User: The target is ribosome-binding factor A from Gammaproteobacteria.

Target sequence: MPREYSRSQRMGAQVLRTLSELLWTEVKDPRLESASLTAVELSRDLSVARVYFSLLNPDDEPQPALDALTKASGFLRSKLGRAMKVRHVPELRFAHDDSIAHGSAMSKLIQDAIDQGNNGKD

Starting binder: SRQEIIRFFVERIIEASRRFAEINPEGIEFEREIEEVARKLDEDSPRKVHEIMERLLPPLKENDKAAGLYSRVLMLRRLHRRFFPDAQ

Predicted complex (target, then binder):
Amino acid sequence: MPREYSRSQRMGAQVLRTLSELLWTEVKDPRLESASLTAVELSRDLSVARVYFSLLNPDDEPQPALDALTKASGFLRSKLGRAMKVRHVPELRFAHDDSIAHGSAMSKLIQDAIDQGNNGKD
Amino acid sequence: SRQEIIRFFVERIIEASRRFAEINPEGIEFEREIEEVARKLDEDSPRKVHEIMERLLPPLKENDKAAGLYSRVLMLRRLHRRFFPDAQ
Repeated sequence: MPREYSRSQRMGAQVLRTLSELLWTEVKDPRLESASLTAVELSRDLSVARVYFSLLNPDDEPQPALDALTKASGFLRSKLGRAMKVRHVPELRFAHDDSIAHGSAMSKLIQDAIDQGNNGKD
Repeated sequence: SRQEIIRFFVERIIEASRRFAEINPEGIEFEREIEEVARKLDEDSPRKVHEIMERLLPPLKENDKAAGLYSRVLMLRRLHRRFFPDAQ
């Protein structure tokens, strides 16, 4: 039997796309200027959307962006409901996706160590 | 510099597109287009970068499996517009 993208996965994709557009157009918080949404996981009953984000700069602490997204979650949920025209909008729970940023942080850490070694010697 | 910031973000998107293409054969074209963004950025061709992103976004938006790539390219466009407003 062919297995296709589930209804939950298709709705998750729509949530991700719609939130990404809303984040760009509706949210003015400077803590989010270098954040991007990377994935959405919907609960089976579609009541909760786990929304992952990553940061452009791997050296930035993720907590300020997480706090900003969490503070905006009710606003974003309301906008999401209007944009998707659904009666039951999932609760938005944000989490940091450090898998890509993890690789970037390692590369930069190595380069910073090289630079500090040179600068630390007069 | 703003070019270094954009380039760094493009590298993260290339990594994501490569992983996507390992699973989804249609992703080979997405990966190729995103690599072309990097090349045009390195050539200091912000108008060409804009053109590629605008060409890339619609097919990404239509592919539910590519929603993560769509979101990343959308944010790239936002950052690029901020740093190179005359490229549009």

Advisor: All structures and binding effects discussed here are computer predictions, not measurements.

User: The first candidate has tyrosine in place of binder Asp64 and phenylalanine in place of Arg78. Asp64 touches target Tyr5 and Ala13 and forms a salt bridge with Arg17; Arg78 lies against target Trp24 and hydrogen-bonds to Glu33's backbone. Is binding tighter or looser?

Advisor: Much looser, by prediction, with no reliable placement on the target. Losing polar links may be why, but the mutations can't be judged separately. The starting binder remains the template, the best design so far.

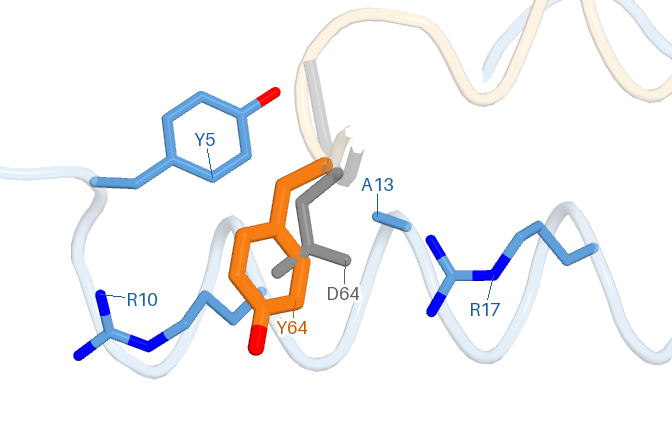
Tyrosine replacing Asp64, overlaid on the template's pose near target Tyr5, Ala13 and Arg17, with the old side chain gray, the new one orange and the target blue. The close-ups each come from a single predicted structure, whose polar contacts are dashed; the discussion ignores those that don't recur across predictions.

User: Is arginine in place of Lys61, with lysine in place of Tyr70, neutral? Both original residues contact target Arg17 and Glu21, Lys61 forming a salt bridge with the glutamate and Tyr70 a hydrogen bond.

Advisor: No, it's predicted to be very detrimental, leaving no dependable pose. Lysine probably can't reproduce the ring's packing, though either mutation could contribute.

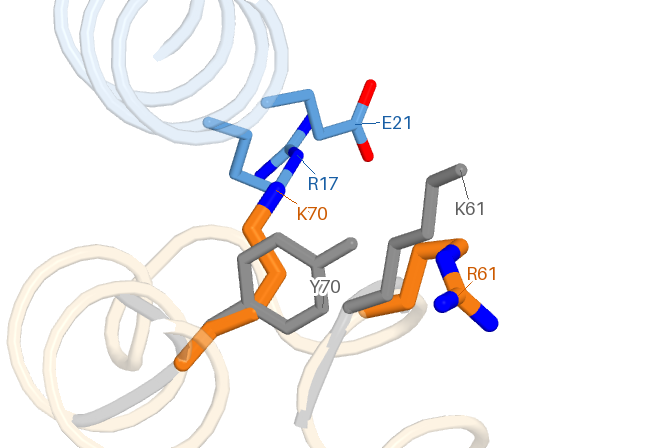
Lys70 and Arg61, overlaid on the template's pose beside target Arg17 and Glu21.

User: Binder Lys65 touches target Tyr5, and Ala67 sits against target Ala13 and Leu16. Is binding impaired by tyrosine in place of Lys65 and threonine in place of Ala67?

Advisor: Yes, severely in the prediction, and the binding position becomes uncertain. Branched threonine may crowd a site suited to alanine, but it isn't tested alone.

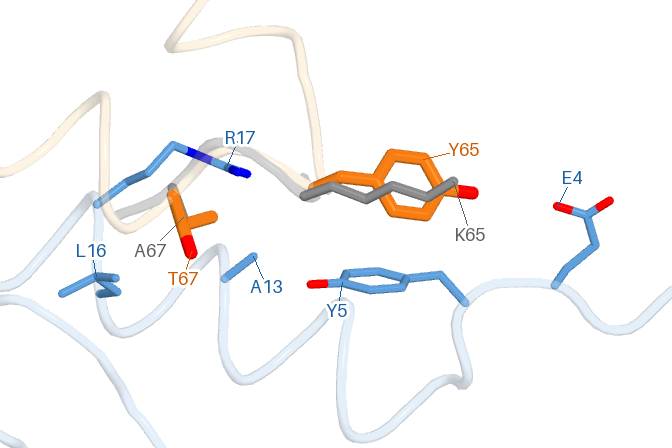
Tyr65 and Thr67, overlaid on the template's pose near target Tyr5, Ala13 and Leu16.

User: Back at target Arg17 and Glu21, what does arginine in place of both Lys61 and Tyr70 do to affinity?

Advisor: It sharply reduces predicted affinity, again without a trustworthy pose. Both candidates here trade the ring for a positive charge near target Arg17, a plausible cause, but both also carry Arg61.

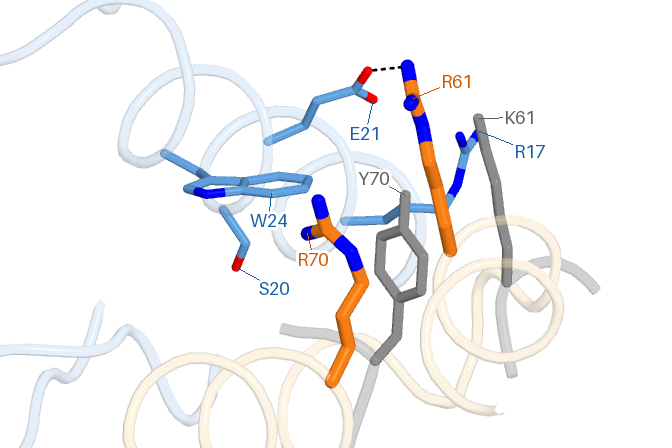
Arginines at binder positions 61 and 70, with target Arg17, Ser20, Glu21 and Trp24.

User: Does tryptophan in place of Arg81, which rests on target Trp24, improve binding?

Advisor: No, it's predicted to be roughly neutral. Tryptophan keeps that contact, apparently with no advantage, so the template stands.

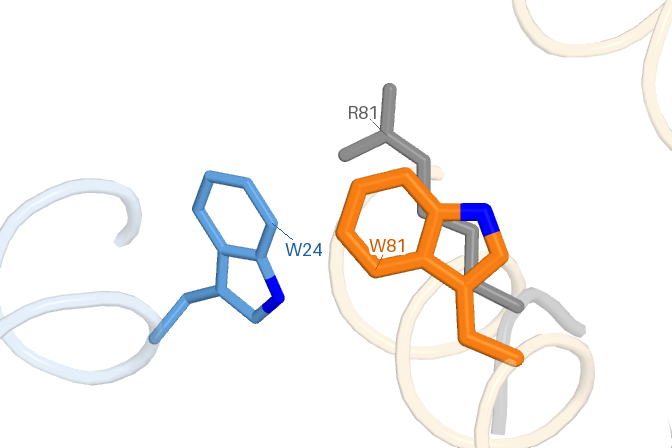
Tryptophan replacing Arg81, beside target Trp24.

User: Binder Phe9 touches target Leu56, and Leu74 covers target Ser20 and Glu21. Is a candidate with proline in place of Phe9 and alanine in place of Leu74 tighter or looser?

Advisor: Far looser, the prediction says, with no convincing complex. Proline could disrupt the first helix, and alanine could leave a gap at the interface.

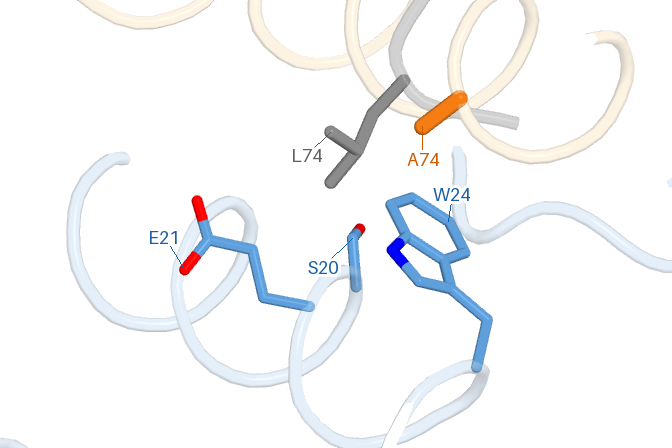
Alanine replacing Leu74, near target Ser20, Glu21 and Trp24.

User: Is valine in place of Ala16 neutral? That first-helix alanine has no consistent target contact.

Advisor: No, it's predicted to be beneficial, and this becomes the template. Valine makes no regular contact either, but the pose shifts. Binder Glu4 and Phe8 now meet target Met106, and Ile5 meets target Ile110, while Phe9 leaves target Leu56. The effect seems indirect, perhaps through altered helix packing.

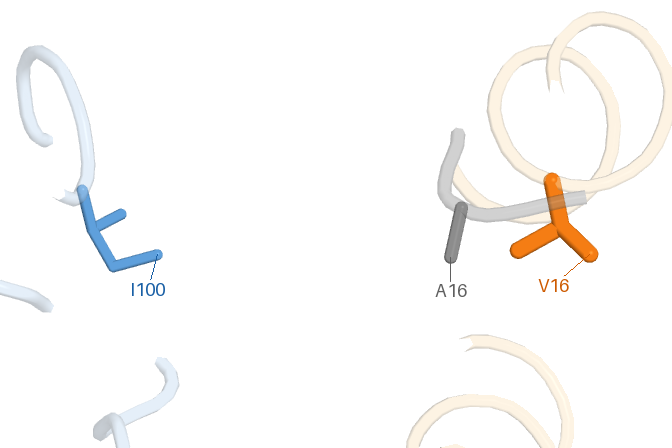
Valine replacing Ala16, with target Ile100.

User: In this template, Leu79 on the fourth helix touches target Ile114. Is binding impaired by asparagine in its place?

Advisor: Yes, predicted binding weakens. Asparagine hydrogen-bonds to target Ser34 and Glu33's backbone and touches Leu56, but leaves Ile114. Binder Glu4 and Ile5 lose their hold on target Met106 and Ile110, and Arg78 its bond to target Ala35's backbone. The new bonds apparently can't replace hydrophobic packing.

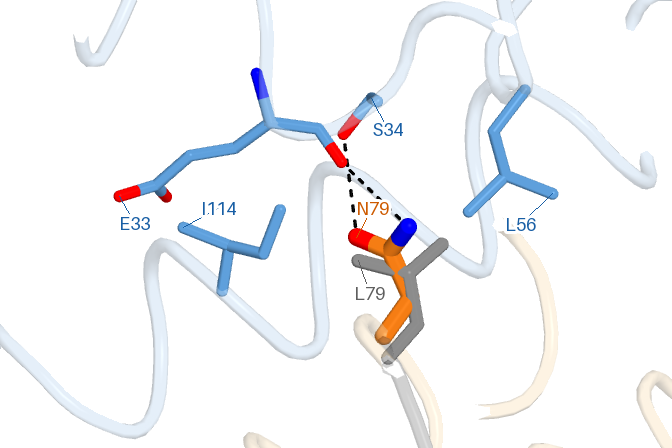
Asparagine replacing Leu79, among target Glu33, Ser34, Leu56 and Ile114.

User: What does isoleucine in place of Asp64, the loop residue paired with target Arg17, do to affinity?

Advisor: It lowers predicted affinity. Isoleucine still touches target Tyr5 and Ala13 and adds Arg10, but the salt bridge is gone. Together with the tyrosine candidate, that suggests the negative charge matters.

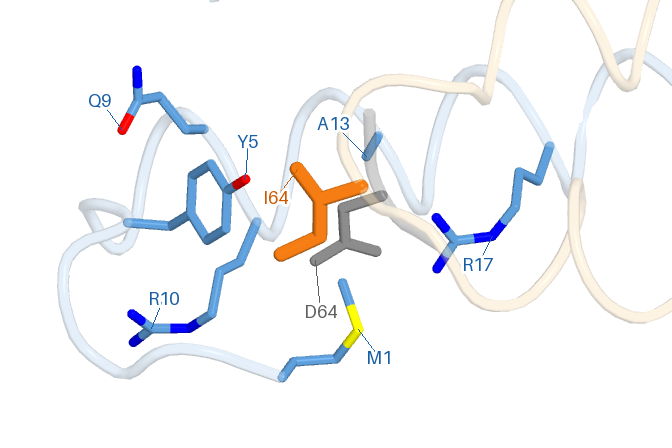
Isoleucine replacing Asp64, near target Tyr5, Arg10, Ala13 and Arg17.

User: Does arginine in place of Lys61, with tryptophan in place of Arg81, improve binding? Lys61 bonds to target Arg17 and Glu21, while Arg81 now only grazes target Trp24.

Advisor: Yes, predicted binding improves, and both mutations enter the template. Arg61 keeps the Glu21 salt bridge and its backbone hydrogen bond to Arg17, despite nearing Arg17's like charge. Trp81 has no lasting contact. Binder Phe8 picks up target Ser107, and Leu79 target Ser34. Neither mutation is tested alone on this template, so credit stays shared. Arg61's acceptability does point to the Tyr70 substitutions as the earlier problem.

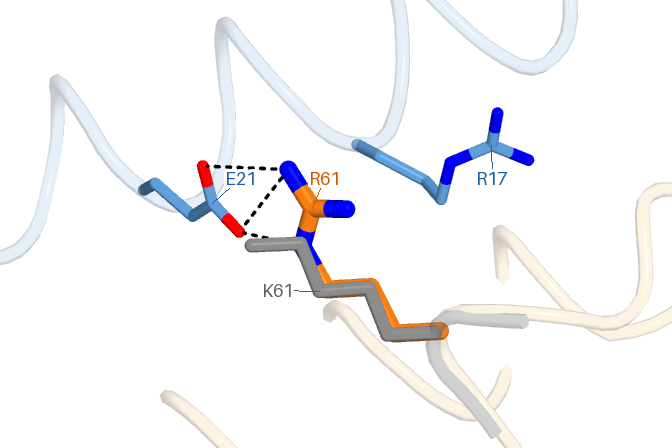
Arginine replacing Lys61, beside target Arg17 and Glu21.

User: Is glutamate in place of Leu60, a third-helix residue without regular target contact, tighter or looser?

Advisor: Much looser in the prediction, with no credible pose. Contacts don't explain it; perhaps the leucine supports the binder's fold.

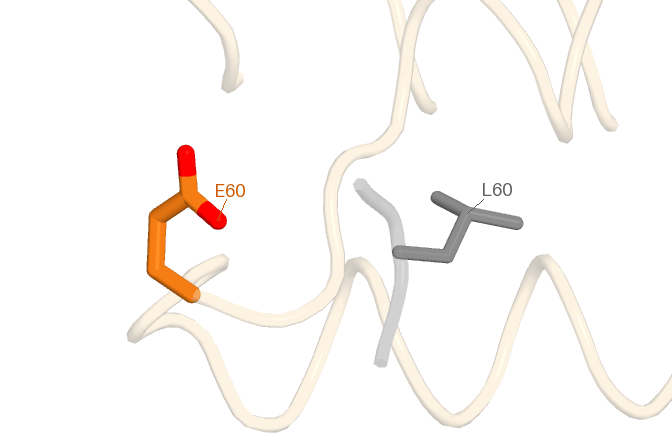
Glutamate replacing Leu60, overlaid on the template's pose.

User: Is arginine in place of Lys65 neutral? That loop lysine no longer touches the target consistently.

Advisor: Yes, neutral by prediction. Arginine keeps the charge and finds no steady partner either.

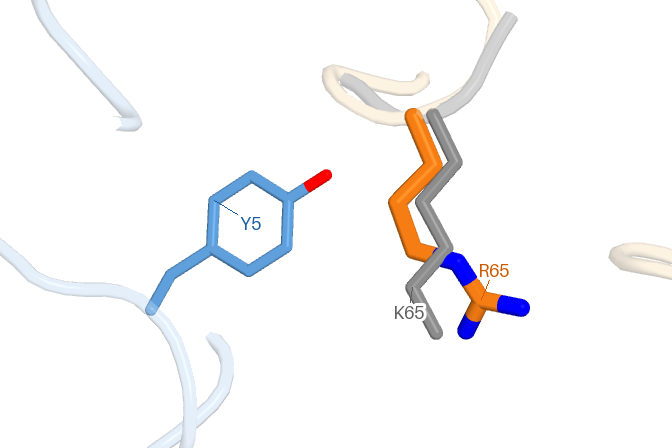
Arginine replacing Lys65, with target Tyr5.

User: Is binding impaired by glutamate in place of Asp86, a tail residue off the interface?

Advisor: No, predicted binding is preserved. The longer acid also stays clear of the target.

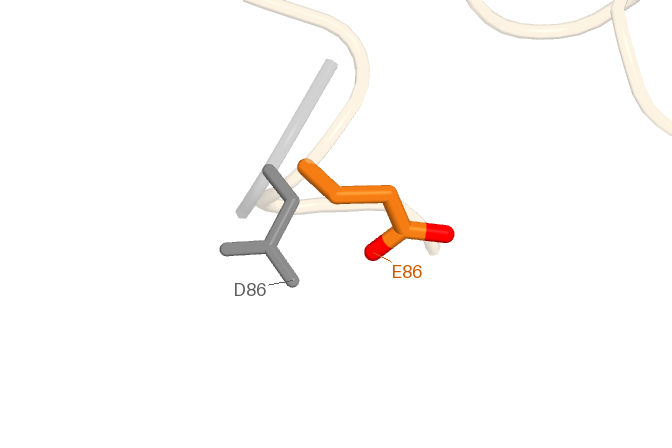
Glutamate replacing binder Asp86.

User: What do alanine in place of Arg32 and leucine in place of Ile34 do to affinity? Neither second-helix residue engages the target.

Advisor: They leave predicted affinity about the same, probably because the replacements also lie outside the interface.

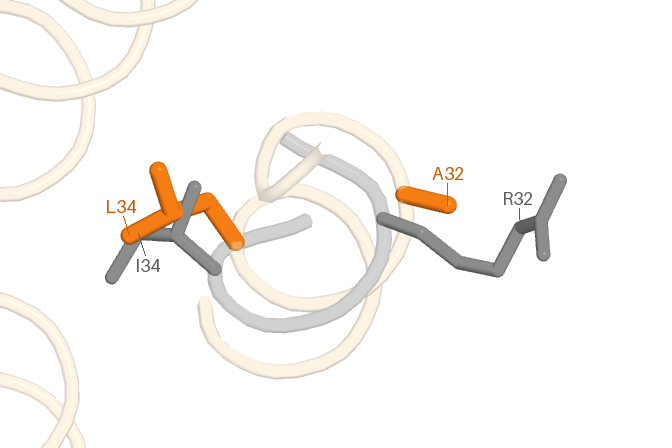
Alanine and leucine replacing binder Arg32 and Ile34.

User: Does leucine in place of Phe8, with tryptophan in place of Arg82, improve binding? Phe8 spans target Leu56, Met106, Ser107 and Ile110; Arg82 has a salt bridge to target Glu33 and a hydrogen bond to Asn118.

Advisor: No, predicted binding is far worse. Leucine keeps only target Met106 and Ile110, tryptophan trades the polar links for contact with target Gly117, and binder Leu79 slips off target Ser34. Lost packing and lost charge pairing could both contribute.

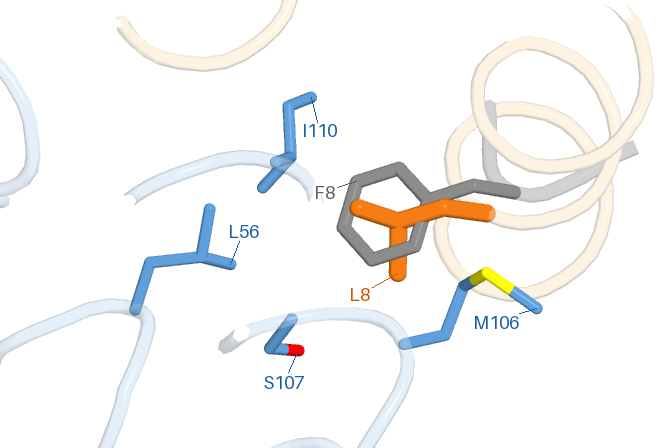
Leucine replacing Phe8, among target Leu56, Met106, Ser107 and Ile110.

User: Binder Arg78 lies against target Trp24 and Glu33 and hydrogen-bonds to the backbone of Glu33 and Ala35. Is asparagine in its place tighter or looser?

Advisor: Neither; predicted affinity roughly matches the template's. Asparagine touches and hydrogen-bonds to target Trp24, which may offset the lost backbone bonds.

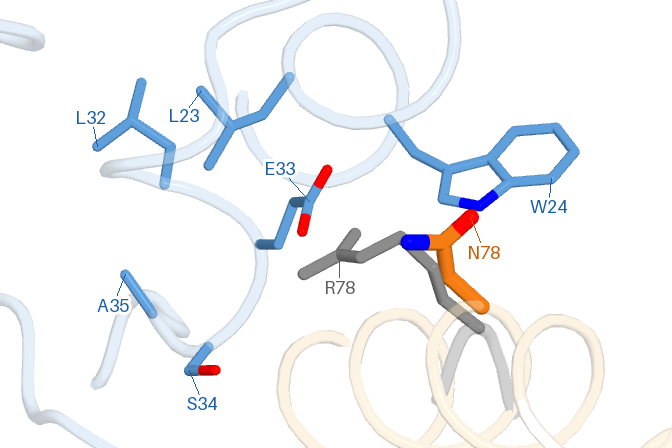
Asparagine replacing Arg78, near target Trp24, Glu33 and Ala35.

User: Is arginine in place of Lys40, in a loop away from the interface, neutral?

Advisor: Yes, predicted binding hardly moves, as suits a charge-preserving swap that adds no contact.

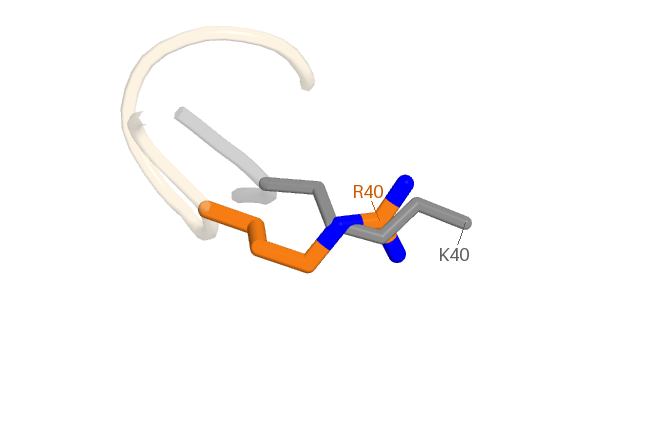
Arginine replacing binder Lys40.

User: Is binding impaired by phenylalanine in place of Arg72 and tyrosine in place of Phe84? Arg72 just brushes target Ser36, and Phe84 has no stable contact.

Advisor: No, it's predicted to hold. Phe72 reaches target Leu56, Tyr84 remains unengaged, and Leu79 loses target Ser34. Gain and loss may cancel, and the template is unchanged.

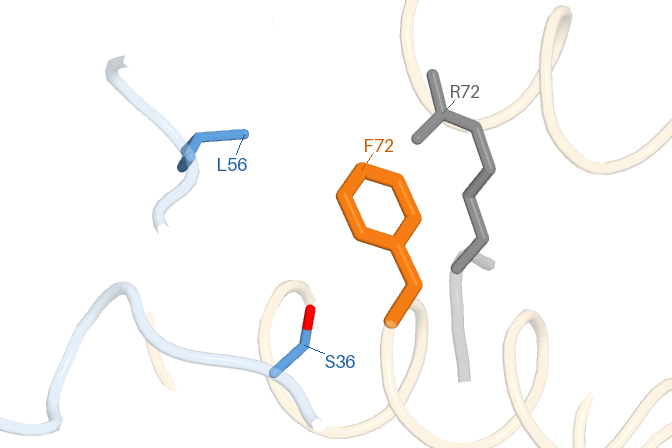
Phenylalanine replacing Arg72, near target Ser36 and Leu56.

User: What do phenylalanine in place of Arg61 and glutamine in place of Gly68 do to affinity? Arg61 bonds to target Arg17 and Glu21, and Gly68 lightly touches target Leu16, Leu37 and Thr38.

Advisor: They greatly reduce predicted affinity, and no reliable pose emerges. Phenylalanine can't form the salt bridge, and glutamine may not fit where glycine sits; either could be responsible.

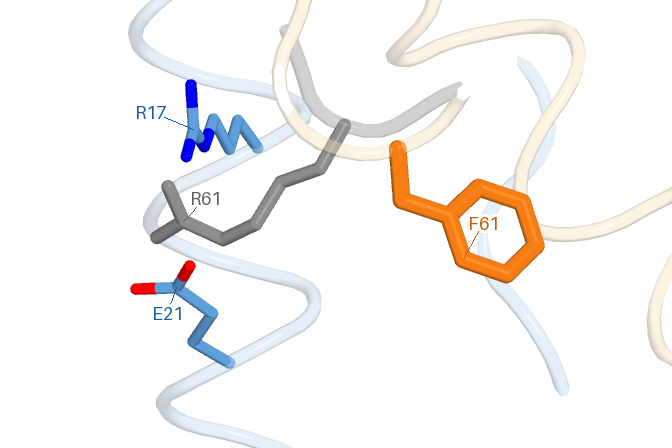
Phenylalanine replacing Arg61, beside target Arg17 and Glu21.

User: Which design is best overall?

Advisor: The template carrying Val16, Arg61 and Trp81, predicted to bind far better than the start, with a confidently modelled interface.

Its sequence: SRQEIIRFFVERIIEVSRRFAEINPEGIEFEREIEEVARKLDEDSPRKVHEIMERLLPPLRENDKAAGLYSRVLMLRRLHWRFFPDAQ

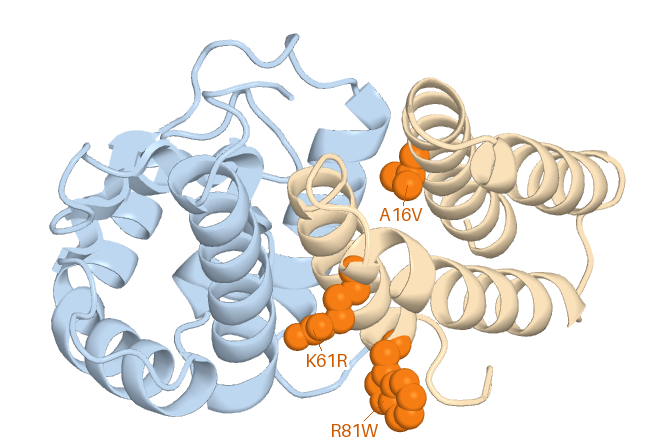
The final complex, with the target pale blue, the binder pale orange and the changed side chains as orange spheres.

User: What does this target want from a binder?

Advisor: The predictions favor complementary charges: binder Asp64 facing target Arg17, and positive residues at 61 and 82 facing target Glu21 and Glu33. Along the binder's fourth helix, they favor small residues at 67 and 68, tyrosine at 70, and leucine at 74 over target Ser20 and Glu21. Ser71 hydrogen-bonds to target Ser20 and Leu37's backbone, and Met75 covers target Ser34 to Ser36, though neither is varied. Position 78 accepts arginine or asparagine beside target Trp24.

They also favor hydrophobic Ile5, Phe8, Leu79 and Phe83 against the target helix bearing Met106, Ile110 and Ile114, with Val16 apparently helping indirectly.

The clearest things to avoid are removing the charge at 64, making 79 polar and putting an acid at 60. Evidence against replacing Tyr70, Arg61 or Arg82, shrinking Phe8 or Leu74, enlarging 67 or 68, or putting proline in the first helix is less direct, because it comes from paired mutations.